# A minibinder for a methyltransferase domain protein

The target is a methyltransferase type 11 domain-containing protein from an Acidobacteriota bacterium: MAAVQRLMRRKAIFLFFVFFPFAALAQSARDNADDAERLVKALDLRAGSVVGEIGAGSGELTVLLAKAVGETGRLFSNELNAERRAEIASAAAAAGLKNVVIVEGAPADANLPEGCCDAVFMRNVYHHFADPPSMNGSLFRAVKPGGRIAVMDFAPSGPESETPAGRAEQTHHGVSAASVARELRAAGFIDDTSEHVRGGMFIVVARRPSTP

The starting design is a 64-residue minibinder: MSEERERRPLSKEQMDEAIRGLESIKNDDALLLLLAKIVKQVPNPRDAEHLKRAVAEILERRKQ

The predicted pose of the binder on its target:
Amino acid sequence: MAAVQRLMRRKAIFLFFVFFPFAALAQSARDNADDAERLVKALDLRAGSVVGEIGAGSGELTVLLAKAVGETGRLFSNELNAERRAEIASAAAAAGLKNVVIVEGAPADANLPEGCCDAVFMRNVYHHFADPPSMNGSLFRAVKPGGRIAVMDFAPSGPESETPAGRAEQTHHGVSAASVARELRAAGFIDDTSEHVRGGMFIVVARRPSTP
Amino acid sequence: MSEERERRPLSKEQMDEAIRGLESIKNDDALLLLLAKIVKQVPNPRDAEHLKRAVAEILERRKQ
């Protein structure tokens, strides 16, 4: 059973590379633009905002949000993979951006400066957190009091994994909005909301309490 | 597996559809970000160059 599923997945990946449907590439660009606009609104980003990004990938949202916060703002772009960090740097340079700070992430620590950020966001990253309490604790410390966090991710097509580590496994790939919200609350975030984005993708937004 | 299939040119219909896809991207920065992906992921160099020119033309039109 598992071998057949792996073979079918390899066929799908192979067909994608062989035929290279430009429609998917164009759709991903539209999705990036839509997601950036959604994050700007959800996190109340404006010129001068300081924002943290977890798991920046190739830097598409990095560039779009760094432009949205302007020259007086700043985006800390976190990524574990060195090749991807080089891609982020290249994308920022090509866009003429000087307000992007690339940070090497860690599996259980965002490595963002404490109190750095008016907001933090991630897309398609949360389901990779094997230790959500530790990671969310580091995110809570990075977000200023009153600041917001946004988690964009997708629900699994089948049963949700019973463990955070299992969320990256093929049969349980993803995380529910309810699990994200619960785990953010456990870290001290409040006023969480969730919305459907597209397909199985959602956004959960929450806030670090303001200091009394 | 044939490397020639990964490098074969897009048909006229496929290229026309790709250019329509570029035109549907209303955010100019999102369109510019696609240039790097075109270079990396479009196997045929002449198709990649054609699509890059299409991006430049679209952006030039939008300045007006």

The site is mostly helical. One stretch of the target offers Phe22, Leu25, Ala26, Ala29, Arg30 and Ala33, with Phe20 just before it, and another offers Glu60, Val63, Leu64 and Lys67. The binder faces them mainly with its helices 2 and 3 and the loop between. All structures and binding outcomes here come from computation, not measurement.

Every mutation is in the binder, and each mutant is built on and compared with the current lead, initially the starting design.

## Helix 3 and its neighbours

Is L32R a predicted upgrade over the starting design for binding? Yes, a large one, and it becomes the current lead. Neither leucine nor arginine at this helix 3 position keeps up a contact with the target. The binder does settle differently, bringing its Glu17 against target Phe22 and its Ser24 against target Arg30. The benefit may therefore be indirect, perhaps because a charged side chain suits a position outside the interface.

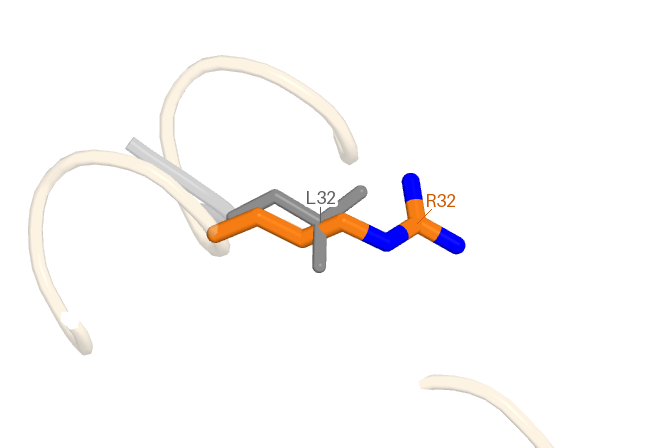
L32R is shown with the old side chain in gray and the new one in orange; target residues, blue in these close-ups, are too distant to appear here. Only one of the repeated predictions is pictured each time, with dashes for its possible hydrogen bonds; the text goes by what most predictions agree on, which may be fewer bonds.

Would the E17Q/D29N mutant be expected to bind less well than the current lead? Yes, much less well. Both mutations replace an acid with a neutral amide. Binder Glu17 rests against target Phe22, whereas Gln17 only grazes target Ala23. Binder Asn29 still lies against target Lys67 but lacks the salt bridge that Asp29 makes. This mutant alone cannot apportion the loss.

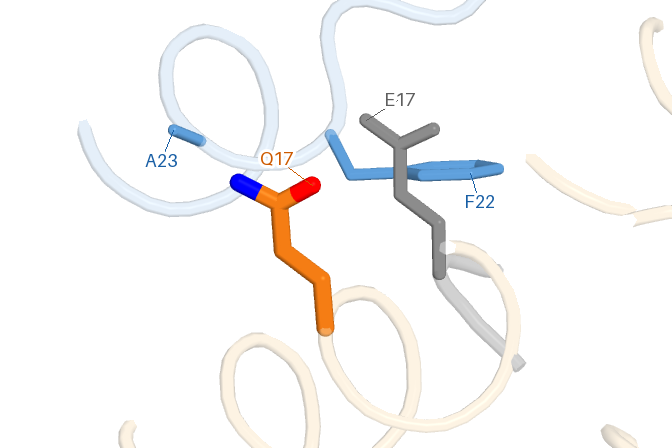
E17Q is shown beside target Phe22 and Ala23.

Does L33A outperform the current lead in predicted binding? No, it underperforms badly. Binder Leu33 nestles against target Val63 and Leu64, and with alanine there the binder cannot be placed reliably. A methyl group is probably too short to cover this hydrophobic patch.

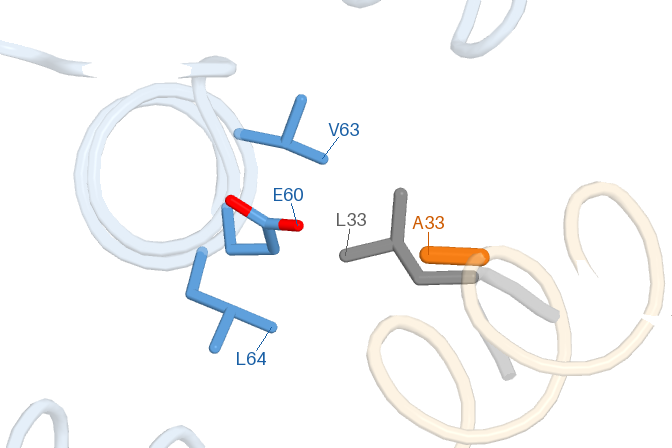
L33A, overlaid on the earlier design's pose, is shown with target Glu60, Val63 and Leu64.

Is K37Y an upgrade for predicted binding? No, it is a steep downgrade. Binder Lys37 forms a salt bridge with target Glu60, while the tyrosine mutant yields no trustworthy arrangement. Tyrosine removes the positive charge and adds a rigid ring, and either change could be responsible.

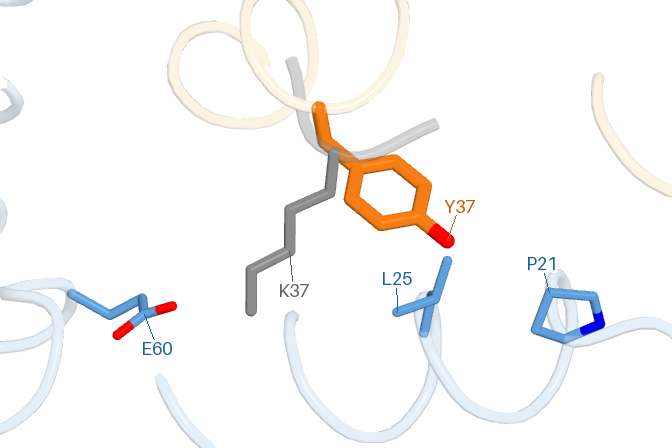
K37Y, overlaid on the earlier design's pose, is shown with target Pro21, Leu25 and Glu60.

Would D29N by itself be predicted to bind less well than the current lead? Yes, less well. Asparagine is about the size of aspartate and stays against target Lys67, but the salt bridge is gone, so the charge seems to matter. Since E17Q/D29N falls further, E17Q probably adds a cost of its own.

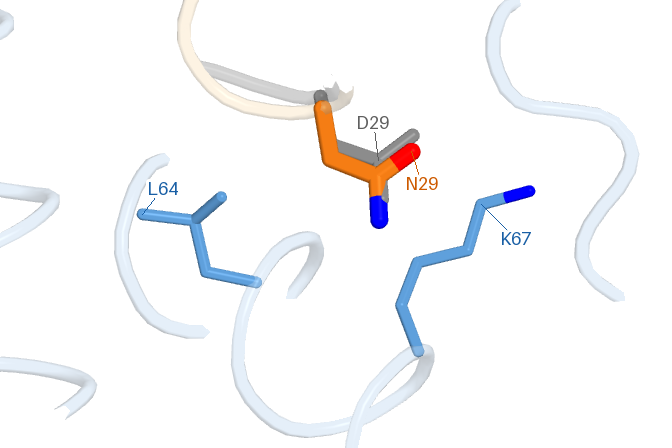
D29N is shown near target Leu64 and Lys67.

## The surface from target Phe22 to Arg30

Does S24A/L34T outperform the current lead in modelled binding? No, it falls far short. Binder Ser24 hydrogen-bonds to target Arg30, and binder Leu34 covers target Leu25, Ala26 and Ala29. Alanine has no hydroxyl, and threonine is shorter, more polar and less suited to a helix than leucine. The mutant's placement is uncertain, and the two effects cannot be separated.

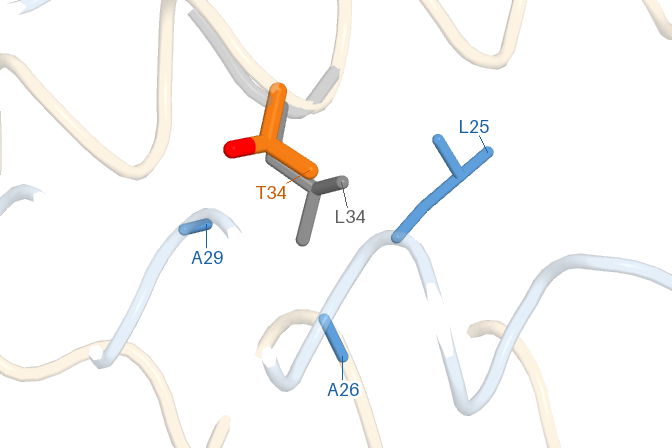
L34T, overlaid on the earlier design's pose, is shown with target Leu25, Ala26 and Ala29.

Is G21A a predicted upgrade over the current lead? Yes, it is an upgrade and is carried forward. Binder Gly21, in helix 2, only brushes target Ala26 and Arg30, while Ala21 meets target Phe22. Binder Ser24 gives up its close packing against target Arg30. Having a side chain at position 21 plausibly helps both by reaching the aromatic ring and by steadying the helix, which glycine tends to loosen.

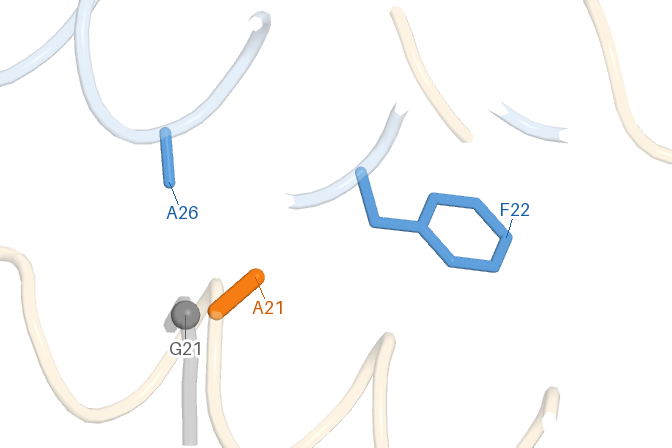
G21A is shown beside target Phe22 and Ala26.

Would A18N/L34H be expected to bind less well than the current lead? Yes, far less well. Binder Ala18 sits against target Phe22, and binder Leu34 against target Leu25, Ala26 and Ala29. With asparagine and histidine in their places, no dependable binding position emerges. Both put polar groups on a nonpolar surface, so either or both could be at fault.

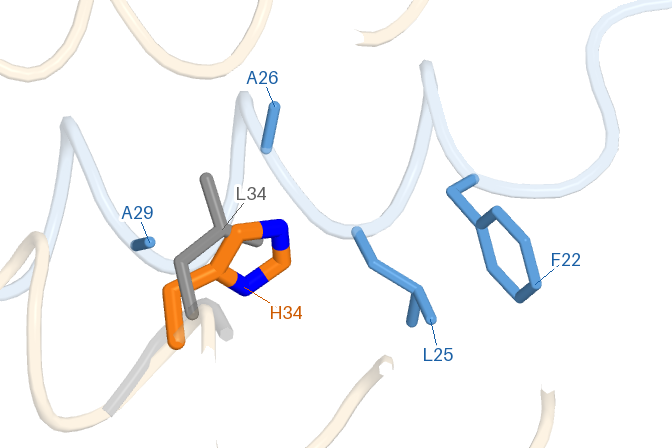
L34H is shown with target Phe22, Leu25, Ala26 and Ala29.

Does R8F/L34S outperform the current lead at predicted binding? No, it underperforms by a wide margin. Binder position 8 makes no lasting target contact as arginine or phenylalanine. Ser34 only skims target Leu25 and Ala29, where Leu34 fits snugly, although binder Lys37 gains some packing against target Glu60. Lost hydrophobic contact is the likelier cause, as every mutant that makes position 34 polar fares poorly, but each also carries a second mutation.

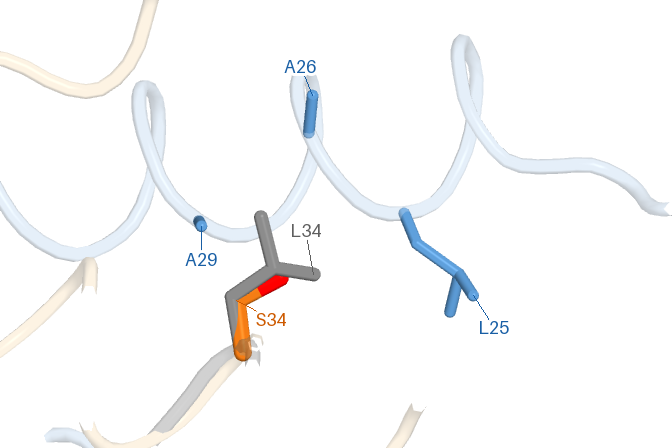
L34S is shown with target Leu25, Ala26 and Ala29.

## Helix 3 and the N-terminal loop

Is L33K an upgrade in the binding prediction? No, it is a severe downgrade. In the current lead, binder Leu33 touches target Glu60, Val63 and Leu64. Lysine might seem a partner for that glutamate, yet the mutant has no convincing fit to the target. Taken with L33A, this suggests that the position needs both bulk and nonpolar character.

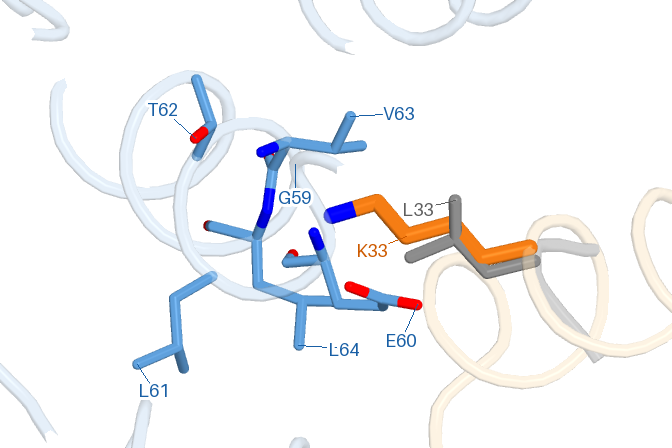
L33K, overlaid on the earlier design's pose, is shown with target Gly59 through Leu64.

Would R8K be expected to bind less well than the current lead? No, about as well, and the current lead stays. Neither side chain holds on to the target from this binder loop position, and the swap keeps the positive charge, so there is little to disturb.

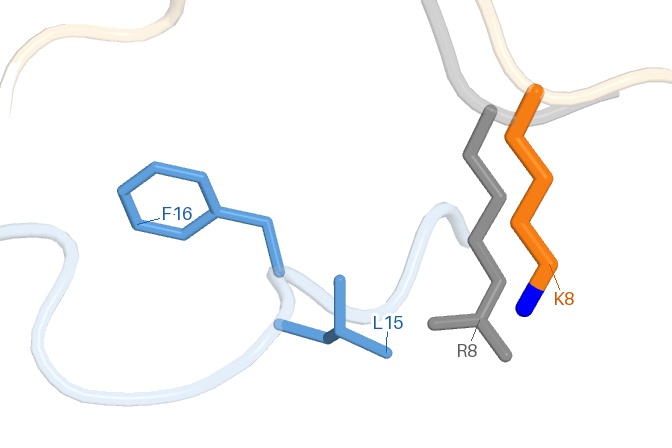
R8K is shown near target Leu15 and Phe16.

Does L10V outperform the current lead in modelled binding? No, it does much worse. Binder Leu10 reaches from its loop to target Phe20 and Phe22, while the shorter valine keeps only Phe20. Leucine's reach and shape may suit this aromatic pair better.

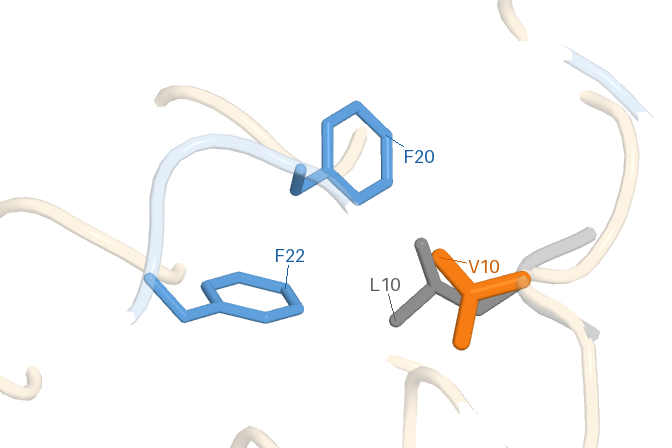
L10V is shown with target Phe20 and Phe22.

Is L10M, then, a predicted upgrade? No, it is a downgrade, though a milder one than L10V. Methionine keeps neither of leucine's phenylalanine contacts, and the binder repositions: its Leu22 and Leu51 meet target Phe22, while its Leu34 leaves target Ala26. Those new contacts may soften the loss. Being hydrophobic is apparently not enough at position 10.

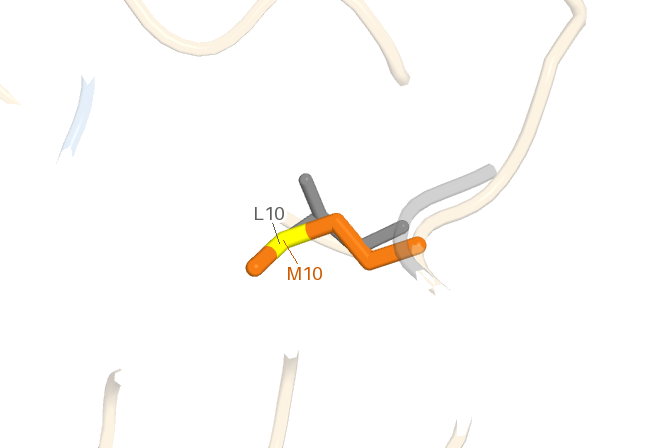
L10M is shown with the old binder overlaid on the new pose and no target residue near enough to draw.

## Around target Phe22 and Ala26, and out to helix 4

Would I25V/I38M be predicted to bind less well than the current lead? No, it would bind better, and both mutations are carried forward. Binder Val25, in the loop after helix 2, keeps isoleucine's contacts with target Ala26 and Ala29 but not with Arg30. Binder Met38 lies against target Phe22, as Ile38 does. Flexible methionine may adapt better to the ring, but the contacts do not explain the gain, and neither mutation can be credited alone.

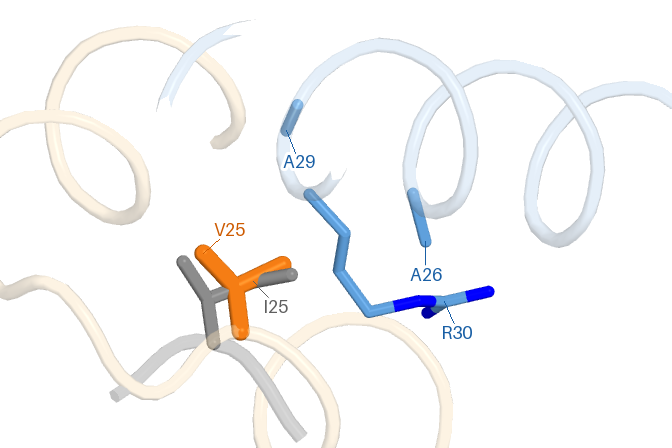
I25V is shown with target Ala26, Ala29 and Arg30.

Does D47S/K63A outperform the current lead at predicted binding? No, they perform alike, and the mutations are not kept. Both positions lie in binder helix 4 and make no consistent contact with the target before or after, which probably explains the indifference.

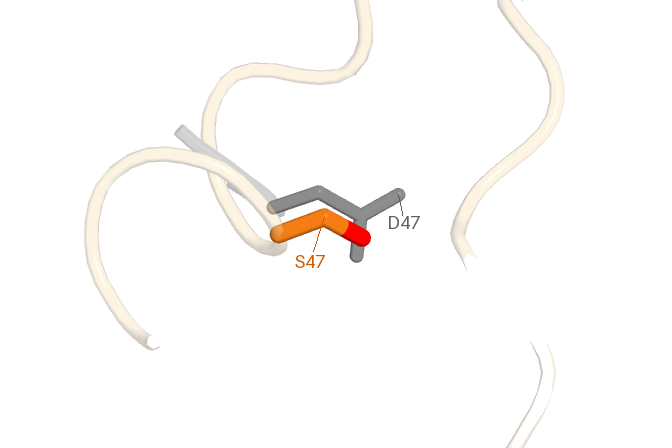
D47S is shown with no target residue close enough to draw.

Is A21L a predicted upgrade? No, it is a sideways move, so Ala21 stays. Leucine extends alanine's contact with target Phe22 to target Ala23 and Ala26, and binder Lys37 picks up target Leu25. However, binder Leu10 loses target Phe22 and binder Val25 loses target Ala26. The gains and losses may cancel.

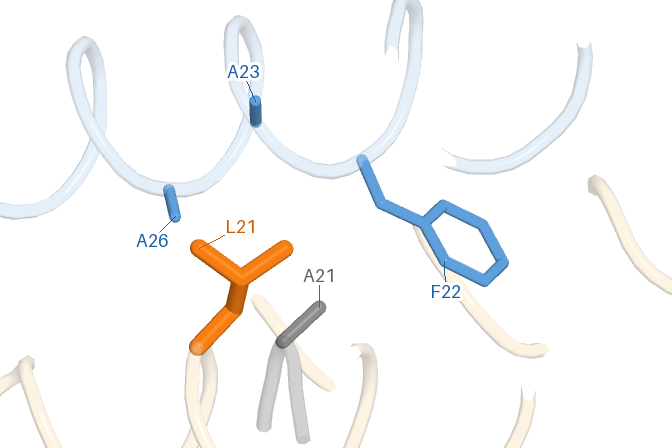
A21L is shown with target Phe22, Ala23 and Ala26.

Would A21N be expected to bind less well than the current lead? No, about as well, and it is not adopted. Asparagine also adds target Ala23 and Ala26 to the Phe22 contact, and binder Lys37 again reaches target Leu25. With alanine, leucine and asparagine all comparable, having a side chain here seems to matter more than its size or polarity.

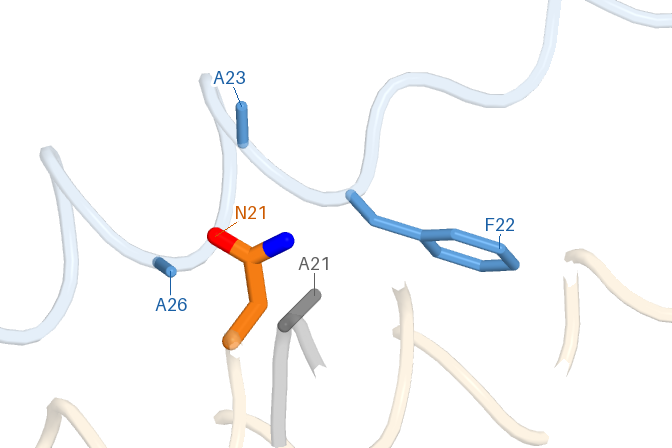
A21N is shown with target Phe22, Ala23 and Ala26.

## The interface as a whole

The best design overall carries G21A/I25V/L32R/I38M. It is predicted to bind far better than the starting design, and its interface is modelled with confidence.

Its sequence is: MSEERERRPLSKEQMDEAIRALESVKNDDALRLLLAKMVKQVPNPRDAEHLKRAVAEILERRKQ

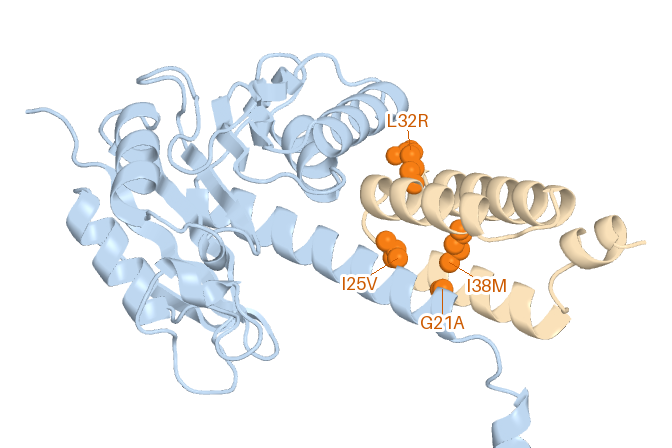
The final complex is shown with the target in pale blue, the binder in pale orange and the side chains that differ from the start as orange spheres.

What does this target want from a binder? The predictions favor a largely nonpolar face. Binder Leu10, Ala18, Ala21, Met38 and Val42 gather around target Phe22, with leucine preferred at position 10 and some latitude at 21. Binder Leu33 covers target Val63 and Leu64, while binder Leu34 covers target Leu25, Ala26 and Ala29, sharing the two alanines with binder Val25.

Around that face, the predictions favor matching polar partners: binder Asp29 for target Lys67, Lys37 for target Glu60 and Ser24 for target Arg30, though the serine is never changed alone. They also favor keeping binder Glu17 and having arginine at binder position 32, outside the interface.

They disfavor glycine at binder position 21, valine or methionine at 10, a small or charged residue at 33, loss of the charge at 29 or 37, and probably any polar residue at 34.